Client: What is the target?

Consultant: It is NusB, a transcription antitermination protein, from Parvularcula sp. The site is mostly helical surface, mixing aromatic and polar side chains, with a little loop at its edges.

Client: The target sequence is: MTPDPLQRRLTARLAAVQALYQMDASGAGIDSVVSEFRAHWIGADIDGDRFADADAGFFEDIVRGVVRLQMKIDPAIERRLVSRWTLSRLDATARAILRSGAYELIQHPSTPAAVIADQYVEIAKGFFGEGDEPKFINAALDGLARDIRADEFAGESARRT

The starting minibinder, 65 residues long, is: GKDELRRLLNRLKGEYEDRAAETTSVAKKKRYKEIVERLHPLLFELAKPGANVEAVAAKVEGALQ

Computed backbone of the complex, before any changes:
């Protein structure tokens, strides 16, 4: 039995966040981390109950895409942080989540910004639980979406203006 | 349960992050950061659909080595 498409993408996003965290925290190389995740998480065979190749492809797309576009992604995130804060001062898990979310906002215009935010907030709740961190991530992703996808928000200004 | 284990893991992570920030010892800072790096995969395992909470809990002591 295969989860619905949204659940399969959520799982790939979760793995990508963890992989990016590990690269950031340990300095591990991208090829090594991607290979390890594909072998141990995505490629595990339970008698025909494997994840689809699209999930593995989406995972790798995010991880490599964040690295490839980091010079665009990181400044975009930093514009949404409080004055004088840098991305390096952010919790490393939250940083990985925001990098993944920003990547998708830039490179996957067919995925609605609201879907991206919802998926990464759910991932944040998986790591942090309910509380300040998922709320912060939600606000940051909303701001990023408005910066990156201004036309998606045309005619609908920030809610509760 | 799952929520209680997640709270424990986040508390431990925060404690070792604080220790890493406070110590002037290079060796202790490295060890504390390594403990944080070992705790984070446990949070990842717990965040997965269908997580085996008991199996994750069994790994906590080893992560603190």
């Amino acid at each position: 039995m295969t989860p619905d498409p949204l659940q399969r993408r959520l799982t790939a996003r979760l793995a990508a966040v963890q992989a990016l965290y590990q690269m950031d925290a340990s300095g591990a190389g991208i090829d090594s981390v991607v290979s390890e995740f594909r072998a141990h998480w995505i490629g595990a065979d339970i008698d025909g109950d494997r994840f689809a190749d699209a999930d593995a492809g989406f995972f790798e797309d995010i991880v490599r895409g964040v690295v490839r576009l980091q010079m665009k992604i990181d400044p975009a995130i930093e514009r949404r942080l409080v004055s004088r804060w840098t991305l390096s001062r952010l919790d490393a898990t939250a940083r990985a989540i925001l990098r993944s979310g920003a990547y998708e906002l830039i490179q996957h215009p067919s995925t609605p910004a609201a879907v991206i935010a919802d998926q990464y907030v759910e991932i944040a709740k998986g790591f942090f639980g309910e509380g300040d961190e998922p709320k912060f991530i939600n606000a940051a992703l909303d701001g990023l979406a408005r910066d990156i996808r201004a036309d998606e928000f045309a005619g609908e200004s920030a809610r509760r203006t | 349960g799952k929520d209680e284990l997640r709270r424990l893991l986040n508390r431990l992570k925060g404690e070792y992050e604080d220790r890493a920030a406070e110590t002037t010892s290079v060796a202790k800072k490295k060890r504390y950061k390594e403990i944080v790096e070992r705790l984070h995969p446990l949070l990842f395992e717990l965040a997965k659909p269908g997580a085996n909470v008991e199996a994750v809990a069994a790994k906590v002591e080893g992560a603190l080595q």

How do they meet?

Consultant: All structures and binding outcomes here are computed, not measured. The binder's first helix lies by the target's Phe127, Gly129 and Asp91. Its second helix runs across the target's Leu14, Gln18, Tyr21, Ala25 and Phe127. Each swap is made on the best design so far, the working design, and compared with it.

Client: The binder's Arg6 rests against the target's Phe127 and Gly129. Is binding preserved with arginine 6 to tyrosine?

Consultant: No, it's predicted to be greatly reduced. The design has no reliable placement on the target. A rigid ring may be a poor substitute for a long, flexible, positive side chain.

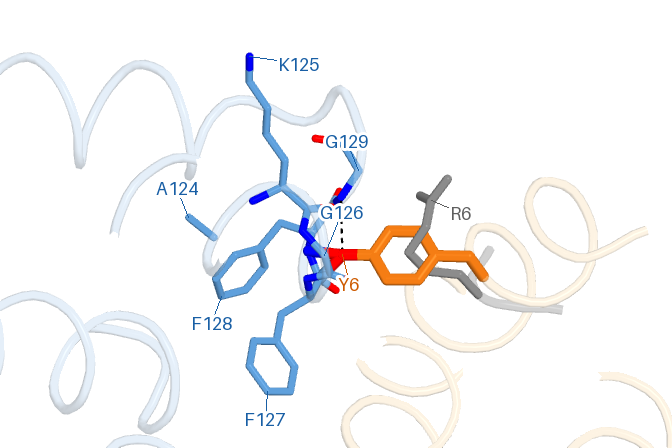
Arginine 6 to tyrosine near the target's Lys125 to Gly129, with the old side chain gray, the new one orange and target residues blue. Throughout, dashed lines are the polar contacts of just the one model drawn; the description keeps to bonds found in a majority of the models.

Client: I'm tempted to drop arginine 6 to alanine, at that same Phe127 and Gly129 contact, from the panel. Would I miss a better binder?

Consultant: No, drop it; predicted binding declines sharply. The binder's position is again uncertain. Since a small residue also fails, tyrosine's bulk is probably not the whole explanation: arginine seems to supply something.

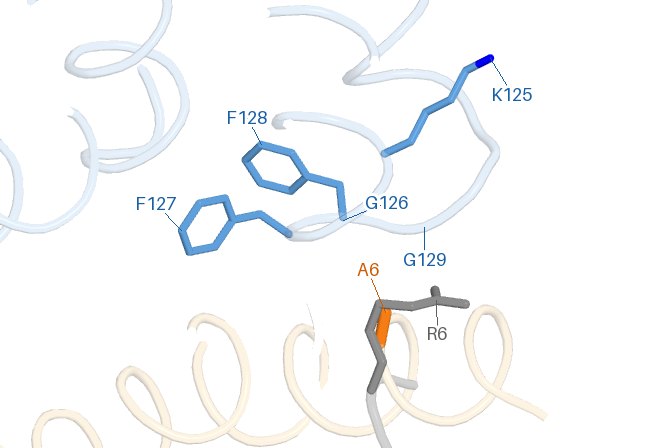
Arginine 6 to alanine, with the target's Gly126, Phe127 and Gly129.

Client: Label arginine 6 to aspartate, in the same spot, as gain, loss or neutral for binding.

Consultant: A large predicted loss, with no dependable bound arrangement. Aspartate is short and negative. The target's helix ends here, and exposed backbone carbonyls at a helix end generally favor positive neighbors.

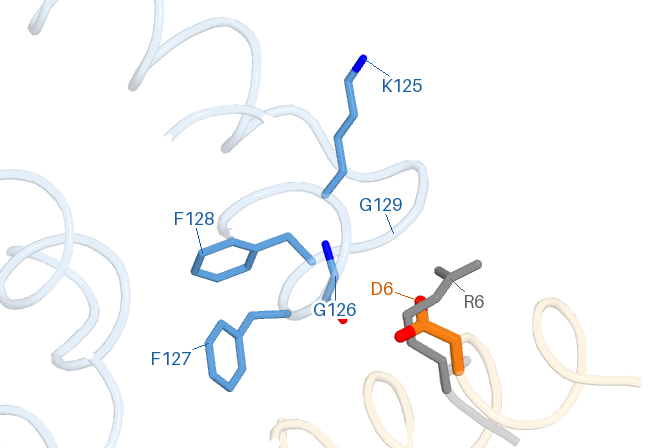
Arginine 6 to aspartate beside the target's Lys125 to Gly129.

Client: Does arginine 6 to lysine, facing the same target residues, preserve binding?

Consultant: No, it's reduced in the prediction, though less severely. Lys6 leans on the target's Gly126 instead, and the binder's Asn10 picks up contact with the target's Phe128. Length and positive charge probably help, but lysine lacks arginine's broad, flat tip. The starting sequence remains the working design.

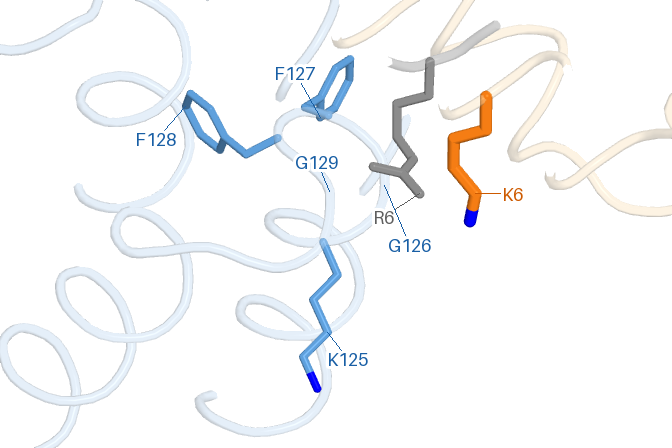
Arginine 6 to lysine near the target's Gly126, Phe127 and Phe128.

Client: The binder's Val36, in the second helix, only grazes the target's Tyr21. Would skipping valine 36 to alanine mean missing a better binder?

Consultant: No, skip it; modelled binding declines. Ala36 keeps no consistent contact with the target. So light a contact hardly explains the result, though valine's bulk may support the surrounding structure.

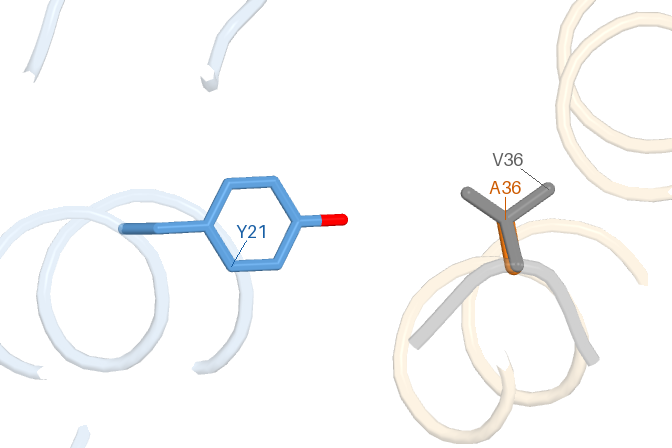
Valine 36 to alanine, with the target's Tyr21.

Client: The binder's Glu37 lies against the target's Ala25 and Ser26. Is glutamate 37 to glutamine a gain, a loss or neutral?

Consultant: A predicted gain. Gln37 keeps those contacts and adds a hydrogen bond to the backbone of Ala25. Glutamine has the same reach, but its amide can donate a hydrogen bond, which charged glutamate cannot; that likely explains the benefit. This becomes the working design.

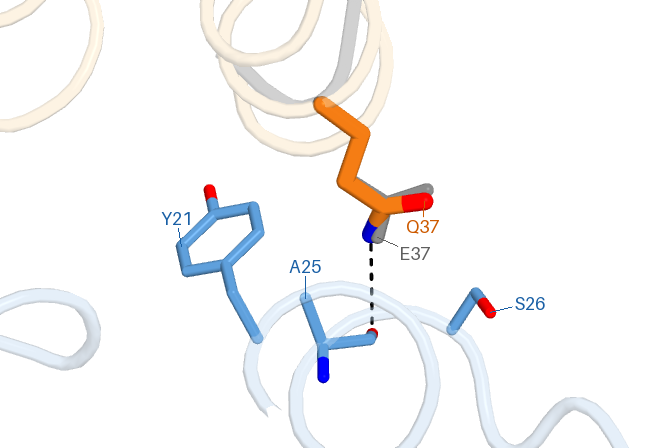
Glutamate 37 to glutamine beside the target's Tyr21, Ala25 and Ser26.

Client: The binder's Asn10, in the first helix, hydrogen-bonds to the backbone of the target's Phe127. Does binding survive asparagine 10 to tyrosine?

Consultant: It is predicted to fall steeply, and no trustworthy complex emerges. Tyrosine's polar group sits much farther out, so it probably cannot replace a short amide so close to the target's backbone.

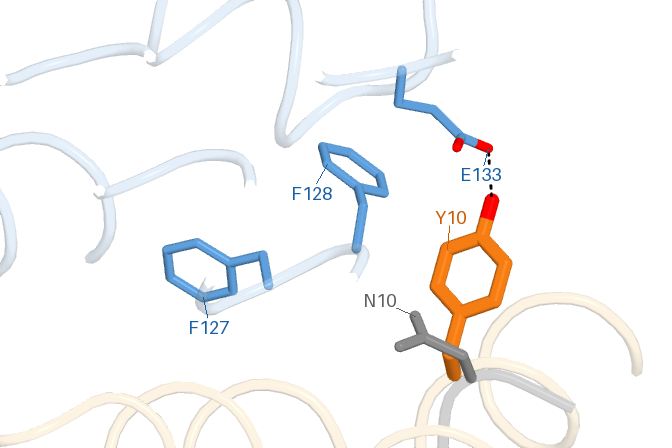
Asparagine 10 to tyrosine near the target's Phe127, Phe128 and Glu133.

Client: Back at the binder's Arg6, by the target's Phe127 and Gly129, I might leave out arginine 6 to histidine. Would I lose a better binder?

Consultant: No, leave it out; expected binding is far weaker. His6 does hydrogen-bond to the backbone of the target's Gly126, but that is evidently not enough. Histidine is shorter and mostly neutral, which fits the idea that this position needs both reach and charge.

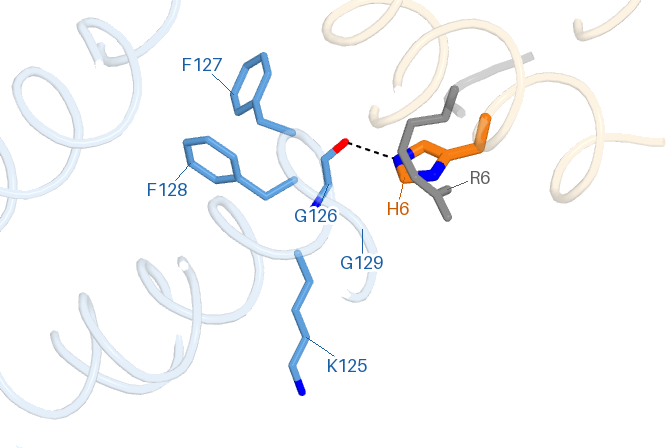
Arginine 6 to histidine, with the target's Gly126, Phe127 and Gly129.

Client: How would you label valine 36 to isoleucine, where the binder just brushes the target's Tyr21?

Consultant: Neutral, by prediction. Ile36 touches Tyr21 just as lightly. Given the alanine result, a branched hydrophobic residue seems useful, but extra size buys nothing. The working design keeps valine.

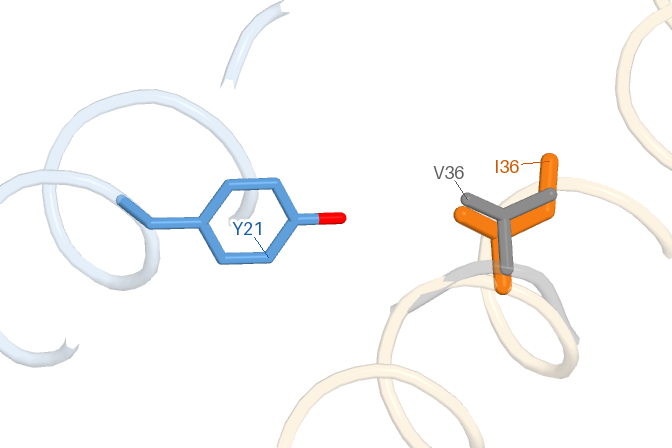
Valine 36 to isoleucine next to the target's Tyr21.

Client: The binder's Leu43, in the second helix, sits against the target's Phe127. Is binding maintained with leucine 43 to alanine?

Consultant: No, the predicted drop is large, and the binder finds no convincing placement. Alanine's methyl group probably leaves bare the part of the aromatic ring that leucine covers.

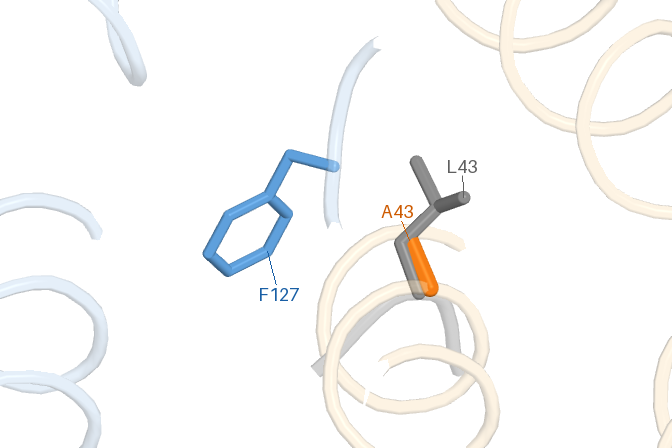
Leucine 43 to alanine beside the target's Phe127.

Client: The binder's Gln37 contacts the target's Ala25 and Ser26 and bonds to the Ala25 backbone. If I cut glutamine 37 to alanine from the panel, do I miss a better binder?

Consultant: No, cut it; computed binding declines. Ala37 only skims Ser26, and the hydrogen bond is gone. That suggests glutamine contributes through its own contacts, beyond simply removing glutamate's charge.

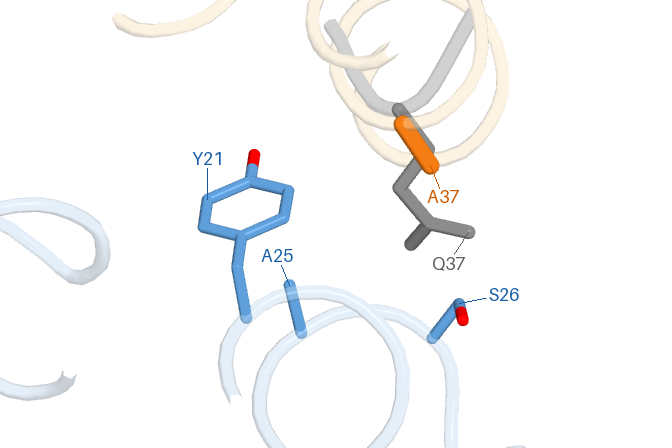
Glutamine 37 to alanine near the target's Tyr21, Ala25 and Ser26.

Client: The binder's His40, mid-interface, hydrogen-bonds to the target's Gln18 and Thr93 and nestles against Tyr21, Thr93 and Phe127. Gain, loss or neutral for histidine 40 to lysine?

Consultant: A large predicted loss, with no well-defined docking. Histidine's compact ring can both donate and accept hydrogen bonds while lying among aromatic neighbors. Lysine probably cannot match that, and would bring a charge into an enclosed spot.

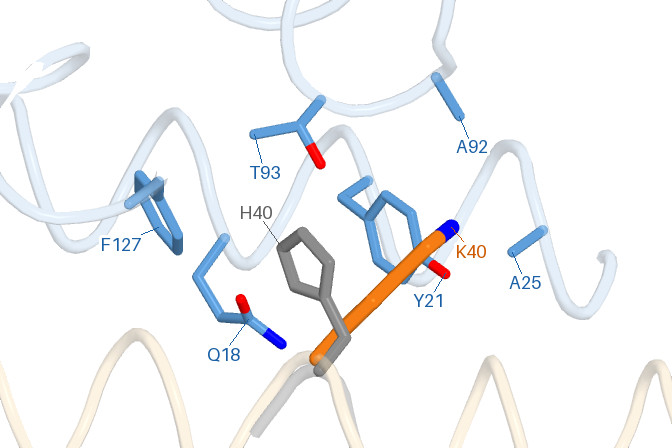
Histidine 40 to lysine, overlaid on the earlier design's pose, with the target's Gln18, Tyr21, Thr93 and Phe127.

Client: Does glutamine 37 to aspartate, at the binder's contact with the target's Ala25 and Ser26, preserve binding?

Consultant: No, it's heavily reduced in the model. Asp37 makes only glancing contact with the target's Tyr21 and Ala25. It restores the negative charge with less reach than glutamate and cannot donate the backbone hydrogen bond, probably a costly combination.

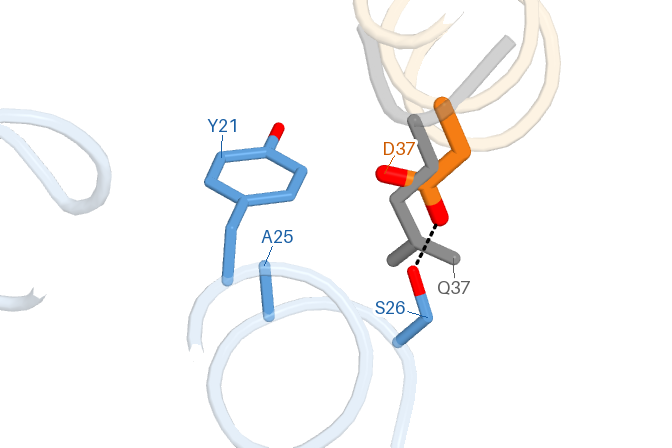
Glutamine 37 to aspartate, with the target's Tyr21, Ala25 and Ser26.

Client: I'm inclined to set aside asparagine 10 to lysine, where the binder bonds to the target's Phe127 backbone. Would I overlook a better binder?

Consultant: No, set it aside; predicted binding is much weaker. Lys10 lies against the target's Phe128, bonds to its backbone and forms a salt bridge with Glu133. The binder's Glu45 also meets the target's Trp41. Those additions don't explain a decline, but the Phe127 bond is lost, and with the tyrosine result this suggests asparagine's short reach matters.

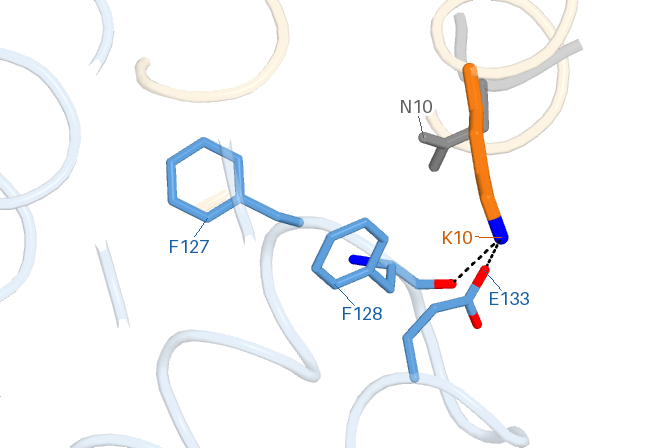
Asparagine 10 to lysine beside the target's Phe127, Phe128 and Glu133.

Client: The binder's Lys48, in the loop after the second helix, has only faint contact with the target's Leu14. What label goes on lysine 48 to leucine?

Consultant: Gain, as predicted. Leu48 settles against the target's Leu14 and Trp41, and the binder's Glu45 gains contact with Trp41 too. This greasy patch likely suits a branched hydrocarbon better than a charged amine. Leu48 joins Gln37 in the working design.

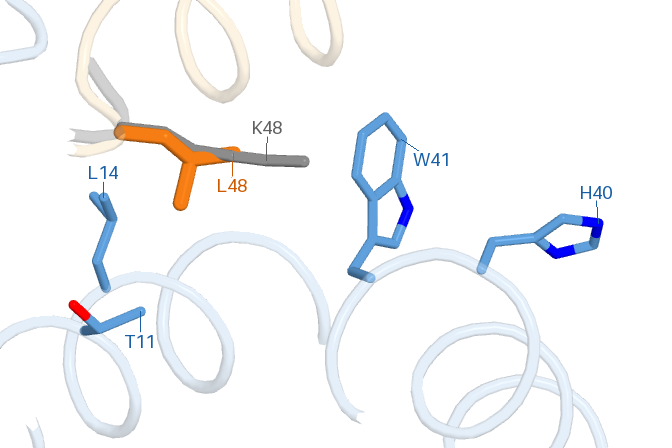
Lysine 48 to leucine near the target's Thr11, Leu14 and Trp41.

Client: The binder's Pro41, within the second helix, just reaches the target's Gln18 and Gln22. Is binding preserved with proline 41 to arginine?

Consultant: Preserved and improved, in the prediction. Arg41 lies along Gln18, hydrogen-bonds to Gln22 and forms a salt bridge with the target's Glu36, although the binder's Phe44 and Glu45 lose touch with the target's Trp41. The polar contacts may help, as may removing a proline, which interrupts a helix's backbone hydrogen bonding. The working design takes up Arg41.

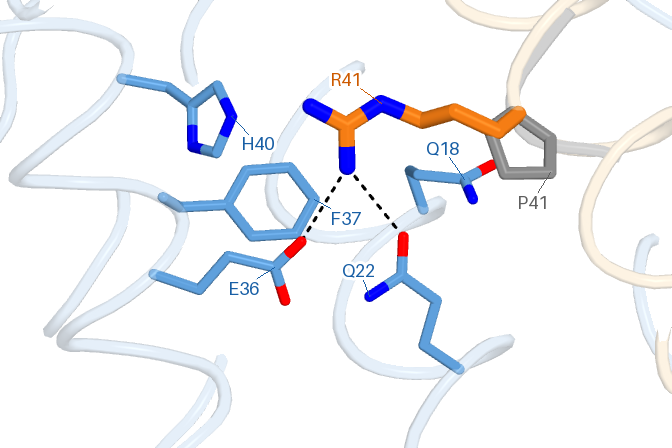
Proline 41 to arginine, with the target's Gln18, Gln22 and Glu36.

Client: With the binder's Arg41 engaging the target's Gln18, Gln22 and Glu36, would dropping arginine 41 to threonine mean missing a better binder?

Consultant: No, it's expected to bind about the same. Thr41 hydrogen-bonds to Gln18 and has no salt bridge, while the binder's Gln37 loses its bond to the target's Ala25 backbone. The salt bridge therefore seems dispensable; a polar residue in place of proline may be what counts. Arginine stays.

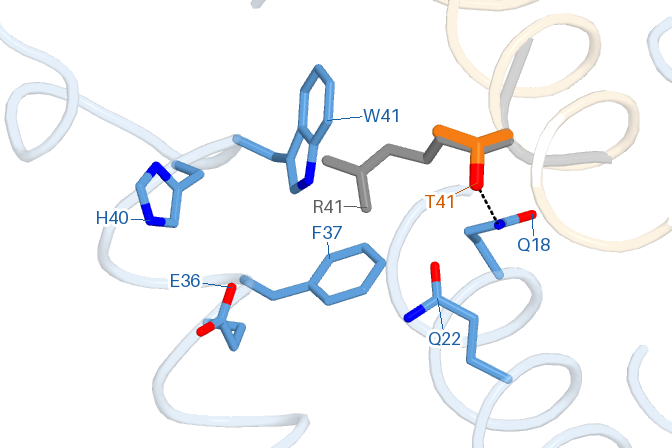
Arginine 41 to threonine beside the target's Gln18, Gln22 and Glu36.

Client: Which design comes out best overall?

Consultant: The one combining glutamate 37 to glutamine, lysine 48 to leucine and proline 41 to arginine. It is predicted to bind far better than the start, with a confidently modelled interface.

Its sequence is: GKDELRRLLNRLKGEYEDRAAETTSVAKKKRYKEIVQRLHRLLFELALPGANVEAVAAKVEGALQ

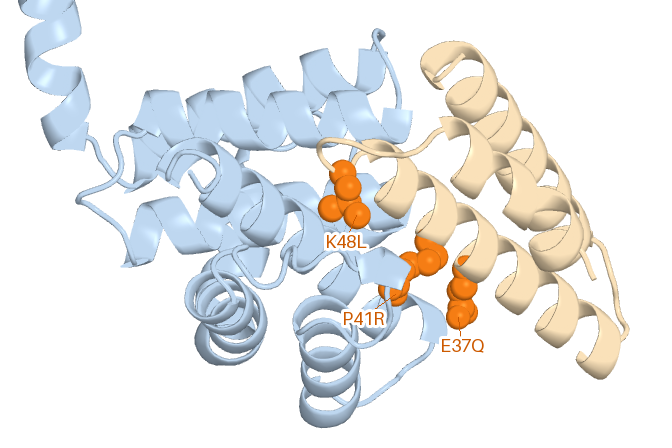
The final complex, with the target pale blue, the binder pale orange and side chains that differ from the start as orange spheres.

Client: So what does this target want from a binder?

Consultant: The predictions favor a binder that surrounds the target's Phe127 with closely fitted side chains. That means a short amide, Asn10, for its backbone, hydrophobic Leu43 for its ring, and His40 to link it with the target's Gln18, Tyr21 and Thr93. Long, positive Arg6, by the target's Gly129, beats every replacement tried. The binder's Phe44 and Ala47 cover the area around the target's Leu14, though neither is tested by a swap.

Farther out, they favor a neutral hydrogen-bond donor at binder position 37 for the target's Ala25, a hydrophobic residue at 48 for its Leu14, arginine or threonine at 41 for its glutamines, and valine or isoleucine at 36. They argue against acidic residues at 6 or 37, longer side chains at 10, lysine at 40, proline at 41, and trimming 6, 36, 37 or 43 to alanine.